# An antibody Fv against ribosomal protein bL21

The target is large ribosomal subunit protein bL21 from a Patescibacteria bacterium, possibly just one domain of it: MKAVIKTGGKQYLVGENDVLVVDKLPEAEAAKVTFNEVLLTADDEGKTVTLGTPTVAEAKVEAEVVQQFKDDKLRVFKMRRRKRYRKSMGHRQDLTKIKIVSITA

The starting Fv, with its heavy and light chains each numbered sequentially: VH: EVQLVESGGNLVQPGGSLRLSCEVSGFTDDINFFSWVRQAPGQGLEWLSIIWFKNFIHYAESVKDRFTISRPDSKNTLYLQMNSLRAEDTGTYFCARIDLEGYHSLDVWGQGTTVTVSS VL: DIQMTQSPSSLSASVGDRVTITCQASQDISNGLNWYQQKPGKAPKLLIYGASNLHTGVSSKFSGSGSGTHFTLTISSLQPEDIATYYCQQGGSPKFSFGGGTKVEIK

Here is the predicted structure of the unmutated complex.
């Protein structure tokens, strides 16, 4: 089963056992997280798509926090793309790696 | 802001084929869904197809088995392959973005591309 | 598949009139009904989504109501710039459908 979840103002396409990185969540490593904002679900065979209005009622995505970390590779240099003036502003964004445990529709 | 531009509309004989393209630009989020909609001259809007995911595709019965929607993973381009074209396929073809949080409304539209199927 | 029956198919009204257009779904679609305006030679524009929510940048003279199977679009005071064809669309199922349209003209 696949789902589109909304967390941290962003949408993510997830499937069971997927590992993905999202904006920082408050839970500690190894903690369980439940996502109730599920916008869409689909079975693995592509037969059934259930649309939310705007969320799919009673749908839940359960995940486990794998890692809390900072991304030191995020760079903001579009305004400094002139030749000779490429500067990296060391902006570190707080991120959470999660593993999708189950999708209940 | 998202912009959509269709192309590939042309004059074609019955039984012929065309491939329409929809170039998508300006998006900032990872997930965008798109639909094809057509309008025969002087007629209403007709929904044609949606590709939700690579294997999750829906078609209107009027075009099922003749039309194929696709979206290559590495491209910001949506395609509509149209085979076995008929006179009733004549019209303007639009691509539109689906807003999941907006009750699956079509919130961004292209300008359309014109297909004429005539002997 | 969900059929959308829109009425009337056309109407003619005077400047300043309140105009009401209806849309009926063959199945319960909750609030999953959207309204569009289309002027000749142009792409449709979203007016109302989710039965009653005004799309960004749309005039508040447009309003929507209803749920389930019966929905209305209202233009509070018809003006020349509102001459267009109006469509409802259901997004409550993975296969969308449009109403037949309502052509609005000024007398």
């Amino acid at each position: 089963m696949k789902a589109v979840i909304k967390t941290g103002g962003k949408q993510y396409l997830v499937g069971e056992n997927d590992v993905l990185v999202v904006d920082k969540l408050p839970e500690a490593e190894a903690a369980k997280v439940t996502f109730n904002e599920v916008l869409l679900t689909a079975d693995d065979e592509g037969k059934t798509v259930t649309l939310g209005t705007p969320t799919v009622a009673e749908a839940k995505v359960e995940a486990e926090v794998v890692q809390q970390f900072k991304d030191d590779k995020l760079r903001v240099f579009k305004m400094r793309r002139r030749k000779r003036y490429r500067k990296s502003m060391g902006h570190r964004q707080d991120l959470t790696k999660i593993k999708i445990v189950s999708i209940t529709a | 802001e998202v912009q959509l531009v269709e192309s590939g509309g042309n004059l074609v004989q019955p039984g012929g084929s065309l491939r329409l393209s929809c170039e998508v630009s300006g998006f900032t989020d990872d997930i965008n869904f798109f639909s094809w909609v057509r309008q025969a001259p002087g007629q209403g809007l007709e929904w044609l197809s949606i590709i939700w995911f690579k294997n999750f595709i829906h078609y209107a019965e009027s075009v099922k088995d003749r039309f194929t929607i696709s979206r290559p993973d590495s491209k910001n381009t949506l395609y509509l392959q149209m085979n076995s074209l008929r006179a009733e396929d004549t019209g303007t073809y639009f691509c539109a973005r689906i807003d999941l949080e907006g009750y699956h409304s079509l919130d961004v539209w292209g300008q359309g591309t014109t297909v004429t199927v005539s002997s | 598949d969900i059929q959308m029956t829109q009425s009337p198919s056309s109407l003619s009204a005077s400047v300043g009139d309140r105009v009401t257009i209806t849309c009926q779904a063959s199945q319960d679609i909750s609030n999953g009904l959207n309204w569009y305006q289309q002027k000749p030679g142009k792409a449709p524009k979203l007016l109302i989504y989710g039965a009653s929510n005004l799309h960004t940048g749309v005039s508040s003279k447009f309003s929507g109501s209803g749920s389930g199977t019966h929905f209305t679009l209202t233009i509070s005071s018809l003006q020349p710039e509102d001459i267009a064809t109006y469509y409802c669309q259901q997004g409550g199922s993975p296969k969308f459908s449009f109403g037949g349209g309502t052509k609005v003209e000024i007398k």

All structures and outcomes here are computed, and none has been measured.

## Heavy CDR3 and light CDR3

The first mutant combines G to L at heavy position 102 with S to D at light position 93. It probably binds about as well as the starting design, our initial template. Heavy 102 makes no steady contact either way, and light 93 only grazes target L51, so the template stands.

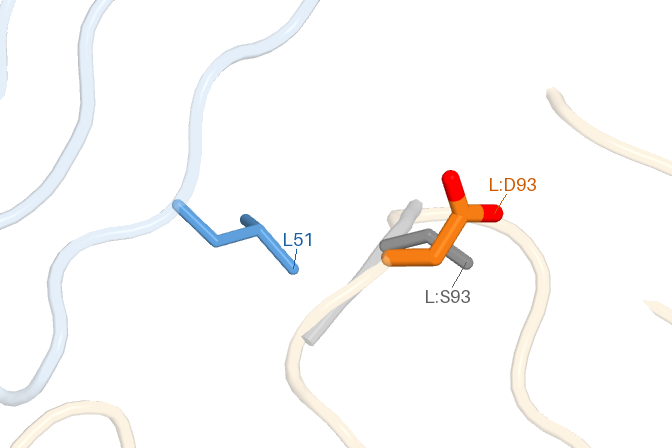
Light S to D at position 93 near target L51, with the old side chain gray, the new one orange and target residues blue. Each close-up shows one of several predicted models, with close polar atoms joined by dashes; some don't hold up in repeat predictions, and the text doesn't count them.

Next come Y to M at heavy position 103 and G to S at light position 91. Together they leave predicted affinity about unchanged and are not kept. Methionine holds on to target T53 but gives up the tyrosine's contact with target P54. Light 91 remains peripheral.

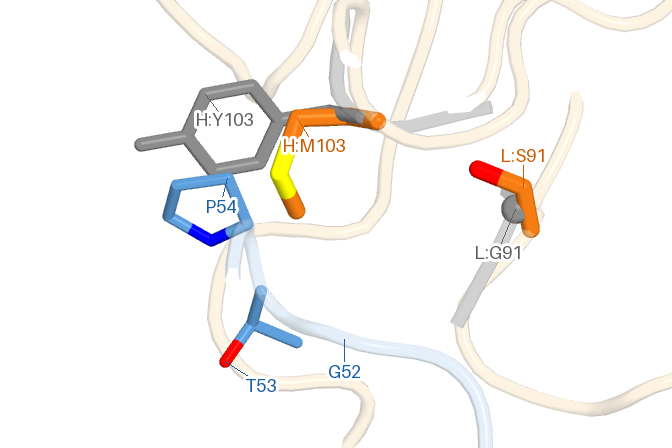
Heavy Y to M at position 103 and light G to S at position 91, with target G52, T53 and P54.

Changing L to W at heavy position 100 seems to disfavor complex formation. Leucine rests against target V4 and L39. Tryptophan keeps L39, reaches target L51 and hydrogen-bonds to the target P54 backbone, but leaves V4, as does heavy I31. The larger ring may disturb the surrounding fit.

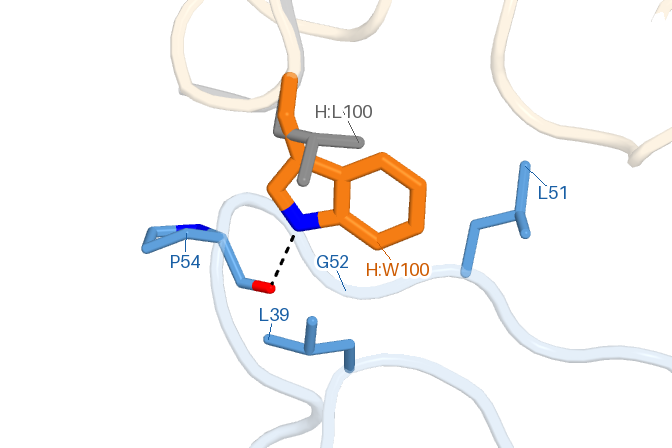
Heavy L to W at position 100, with the old binder overlaid on the new pose, near target L39, L51, G52 and P54.

## Heavy CDR2 and its CDR3 partners

With F to P at heavy position 53, the mutant is probably the stronger binder, and it becomes the template. Proline keeps the phenylalanine's contacts with target L13 and L40 and drops target A42. The contacts alone don't explain the gain.

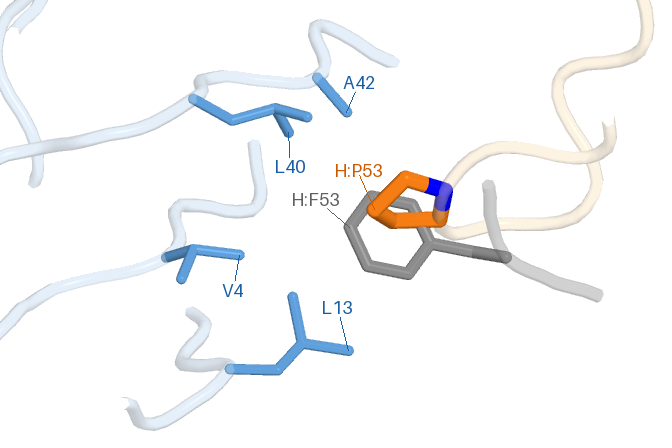
Heavy F to P at position 53, with target V4, L13, L40 and A42.

Pairing W to L at heavy position 52 with L to P at heavy position 100 lowers predicted affinity. Tryptophan spans target L40, V49 and L51, while leucine reaches only V49. Proline at 100 lets go of target V4 and L39. Either loss of hydrophobic cover could be responsible.

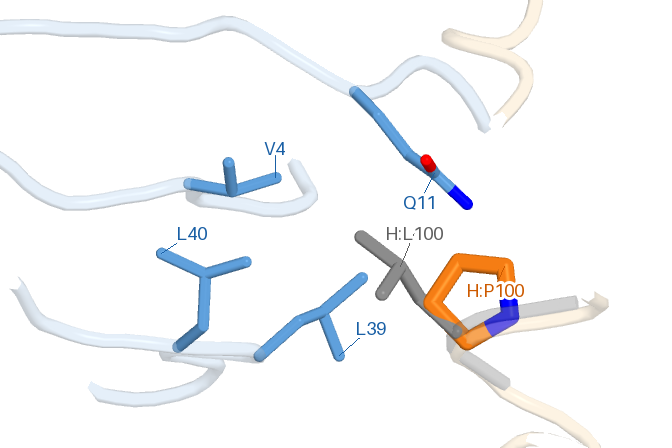
Heavy L to P at position 100, with target V4, Q11, L39 and L40.

Changing H to F at both heavy positions 58 and 104 seems to favor complex formation, and both mutations join the template. Heavy 58 goes from no steady contact to touching target V49. At 104, phenylalanine keeps target L51 and trades a hydrogen bond to the target G52 backbone for packing there. Nonpolar rings plausibly suit this greasy surface, though neither earns the credit alone.

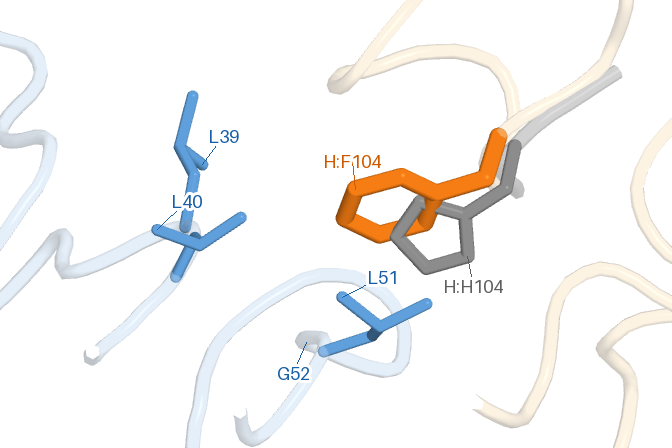
Heavy H to F at position 104, with target L39, L40, L51 and G52.

## Heavy 56 and the loop around target D44

A mutant with F to Y at both heavy position 56 and light position 96 is probably a much weaker binder. Heavy F56 lies along target A42, D43, D44, K47 and V49. Tyrosine keeps only A42, shifting toward target K2 and G46, while light 96 loses its faint touch on target L51. Either added hydroxyl may be hard to accommodate.

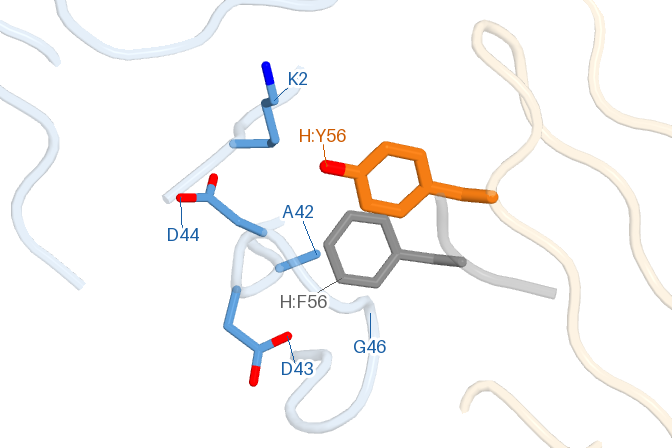
Heavy F to Y at position 56, with the old binder overlaid on the new pose, near target K2, A42, D43, D44 and G46.

Combining F to M at heavy position 56 with F to Y at heavy position 104 reduces predicted affinity. Methionine exchanges target D43, D44 and K47 for G46 and T48. Tyrosine adds hydrogen bonds to the backbone of target L39 and G52, but these don't rescue the pair.

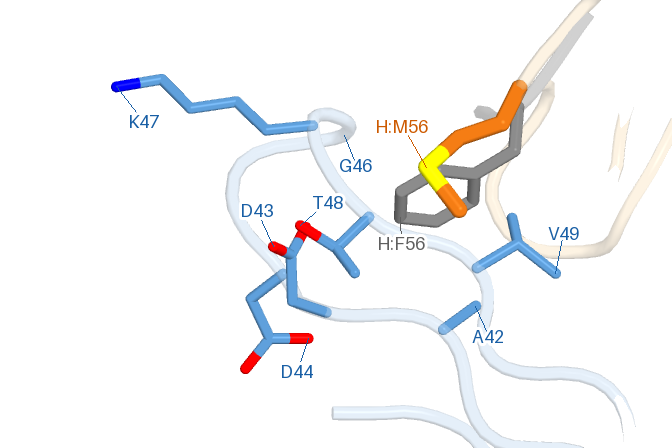
Heavy F to M at position 56, with target A42, D43, D44 and G46 through V49.

Taking F to I at heavy position 56 and F to H at heavy position 104 seems to leave complex formation unaffected. Isoleucine preserves the old contacts except target D43, and histidine keeps target L51. Neither site apparently demands phenylalanine, though the template retains both.

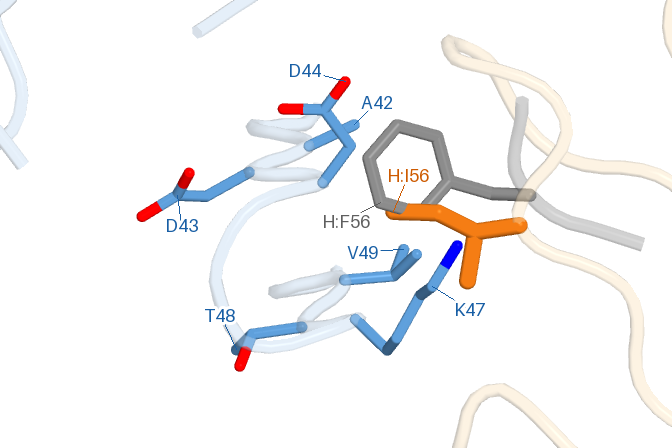
Heavy F to I at position 56, with target A42, D43, D44, K47, T48 and V49.

## Around target K2 and T53

With K to D at heavy position 54 and G to Y at light position 92, the mutant is probably the stronger binder, and it takes over as the template. The lysine has no steady contact, whereas aspartate meets target K2, a complementary charge, despite lying near the like-charged target D44. Light 92 goes from brushing target L51 to resting on target T53. Either new contact could help.

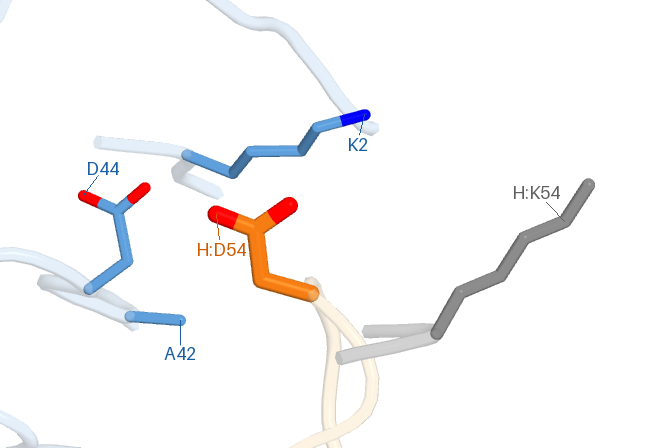
Heavy K to D at position 54, with target K2, A42 and D44.

Making Y to K at heavy position 103 and Y to S at light position 92 sharply lowers predicted affinity. Both tyrosines sit against target T53, and the heavy one also covers target P54. Their replacements make only glancing contacts, and heavy I31 loses its backbone hydrogen bond to target Q11.

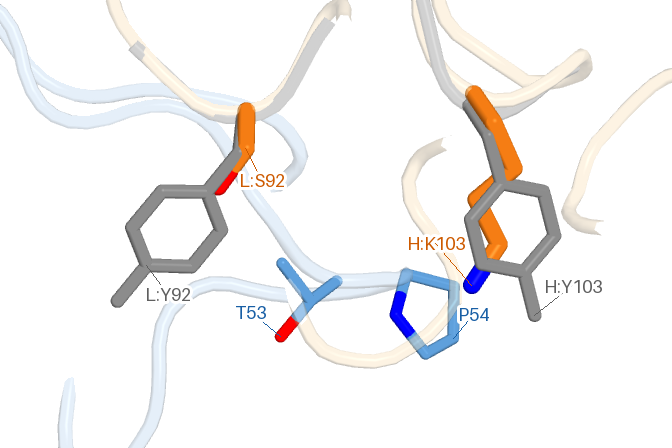
Heavy Y to K at position 103 and light Y to S at position 92, with target T53 and P54.

Changing P to L at heavy position 53 and S to T at light position 30 appears to make little difference to complex formation, so the template stays. Leucine keeps target L13 and swaps target L40 for K2, which heavy D54 releases. Light 30 still only skims target T53.

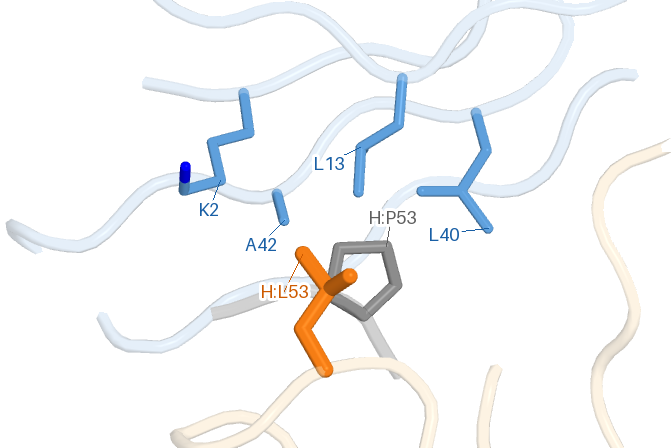
Heavy P to L at position 53, with target K2, L13, L40 and A42.

## The hydrophobic patch and its rim

The mutant with P to R at heavy position 53 and F to E at heavy position 104 is probably a far weaker binder. Its pose is too uncertain to read contacts from. The original residues cover target L13, L40, L51 and G52, so the cost of burying charges there is a plausible cause.

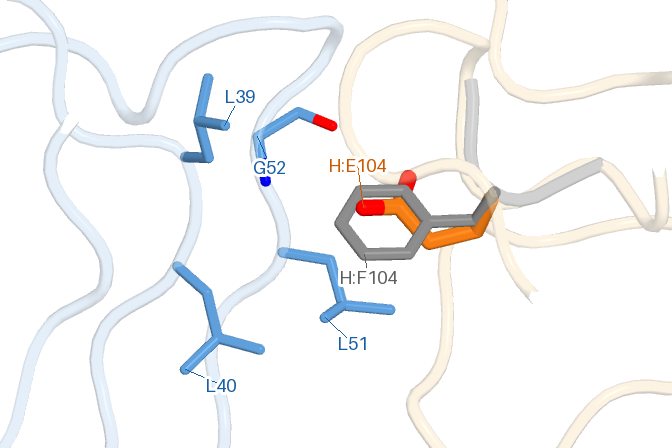
Heavy F to E at position 104, with target L39, L40, L51 and G52.

Alone, G to P at light position 91 lowers predicted affinity. Both residues hardly reach target L51, yet heavy F33 loses target V4 and heavy E101 loses target L39. Serine is tolerated here in an earlier pair, so proline's constrained backbone may be acting indirectly.

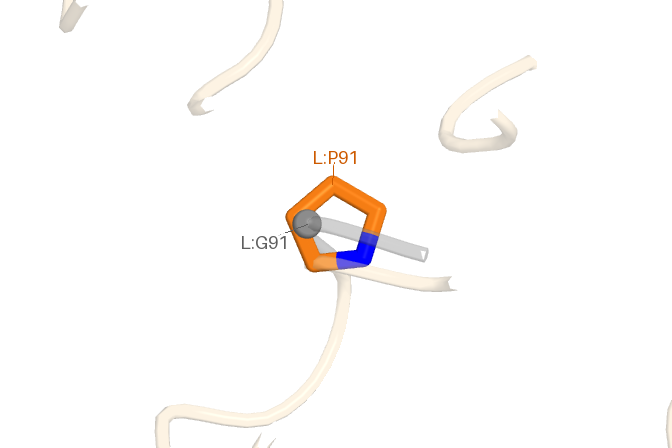
Light G to P at position 91, with no target residue close enough to draw.

By itself, Y to K at heavy position 103 seems to strongly disfavor complex formation. Lysine touches target P54 but loses T53, and a new salt bridge between heavy D54 and target K2 doesn't compensate. This mutation could therefore account for the earlier drop alongside light serine 92. Since methionine keeps T53 and is tolerated, uncharged cover of that residue may be what matters.

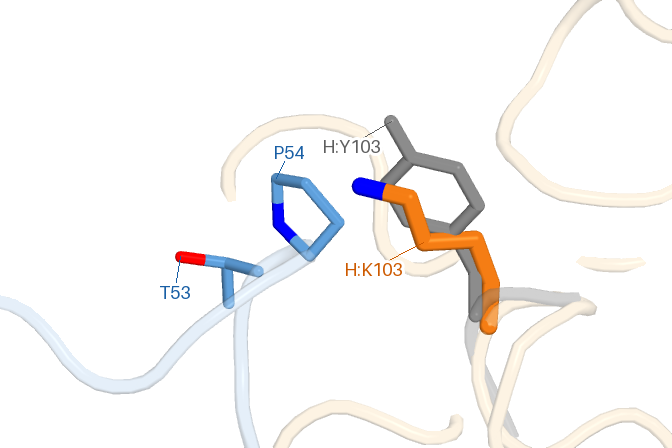
Heavy Y to K at position 103, with target T53 and P54.

With F to G at heavy position 58 and Y to N at light position 92, the mutant is probably weaker than the template. Glycine abandons target V49, and asparagine only brushes target T53, where the tyrosine sat. Heavy F56 also slips off target A42 and D43. The two losses can't be weighed separately.

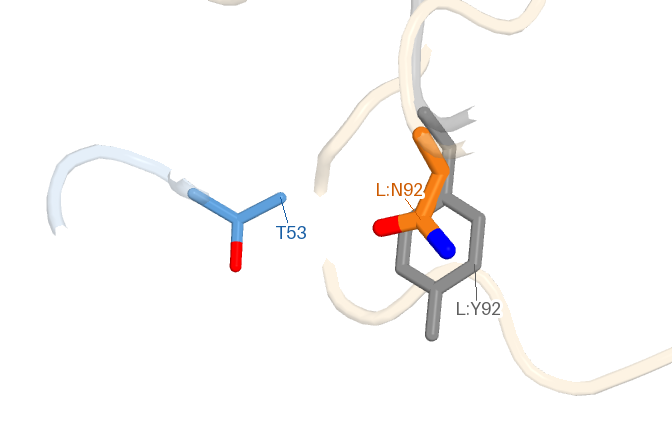
Light Y to N at position 92, with target T53.

Combining F to V at heavy position 33 with F to Y at heavy position 104 greatly reduces predicted affinity. Valine no longer reaches target V4. Tyrosine hydrogen-bonds to the target L39 backbone and keeps target L51, but loses L40 and G52. Both mutants carrying heavy Y104 fare worse, though neither isolates it.

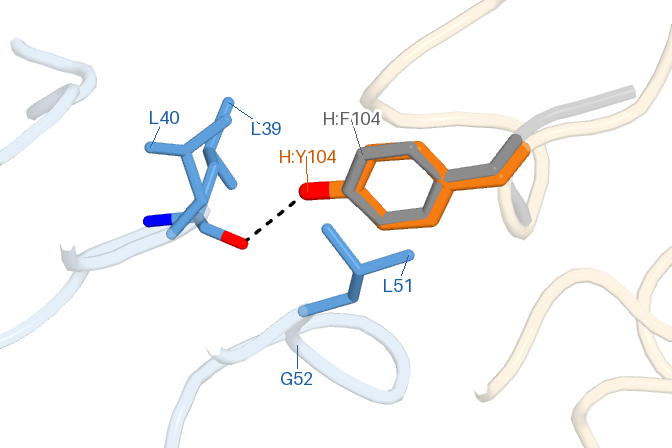
Heavy F to Y at position 104, with target L39, L40, L51 and G52.

## What bL21 wants from a binder

The best design carries heavy P53, D54, F58 and F104 plus light Y92, and is predicted to bind far better than the start: VH: EVQLVESGGNLVQPGGSLRLSCEVSGFTDDINFFSWVRQAPGQGLEWLSIIWPDNFIFYAESVKDRFTISRPDSKNTLYLQMNSLRAEDTGTYFCARIDLEGYFSLDVWGQGTTVTVSS VL: DIQMTQSPSSLSASVGDRVTITCQASQDISNGLNWYQQKPGKAPKLLIYGASNLHTGVSSKFSGSGSGTHFTLTISSLQPEDIATYYCQQGYSPKFSFGGGTKVEIK

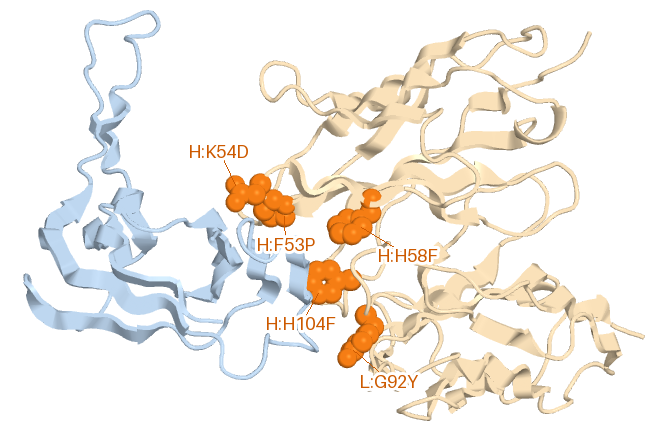
The final complex, with the target pale blue, the binder pale orange and side chains that differ from the start as orange spheres.

The predictions favor broad, largely nonpolar cover of the target's strands. Heavy F33 and L100 meet target V4, while heavy W52, F58 and F104 spread across target L40, V49 and L51. Heavy 53 suits proline or leucine beside target L13, and heavy 56 suits phenylalanine or isoleucine along target A42 to V49. Heavy 104 also appears to tolerate histidine.

Around that core, the models favor uncharged bulk on target T53, supplied by heavy Y103 and light Y92. Heavy E101 forms a salt bridge with target K6 and a hydrogen bond to target Q11, though it is never varied, and heavy D54 sits by target K2.

The clearest things to avoid are lysine at heavy 103, tryptophan at heavy 100 and proline at light 91. Paired mutations also argue against charges on the hydrophobic patch, tyrosine at heavy 56 or 104, and shrinking the aromatics at heavy 33, 52 and 58 or light 92.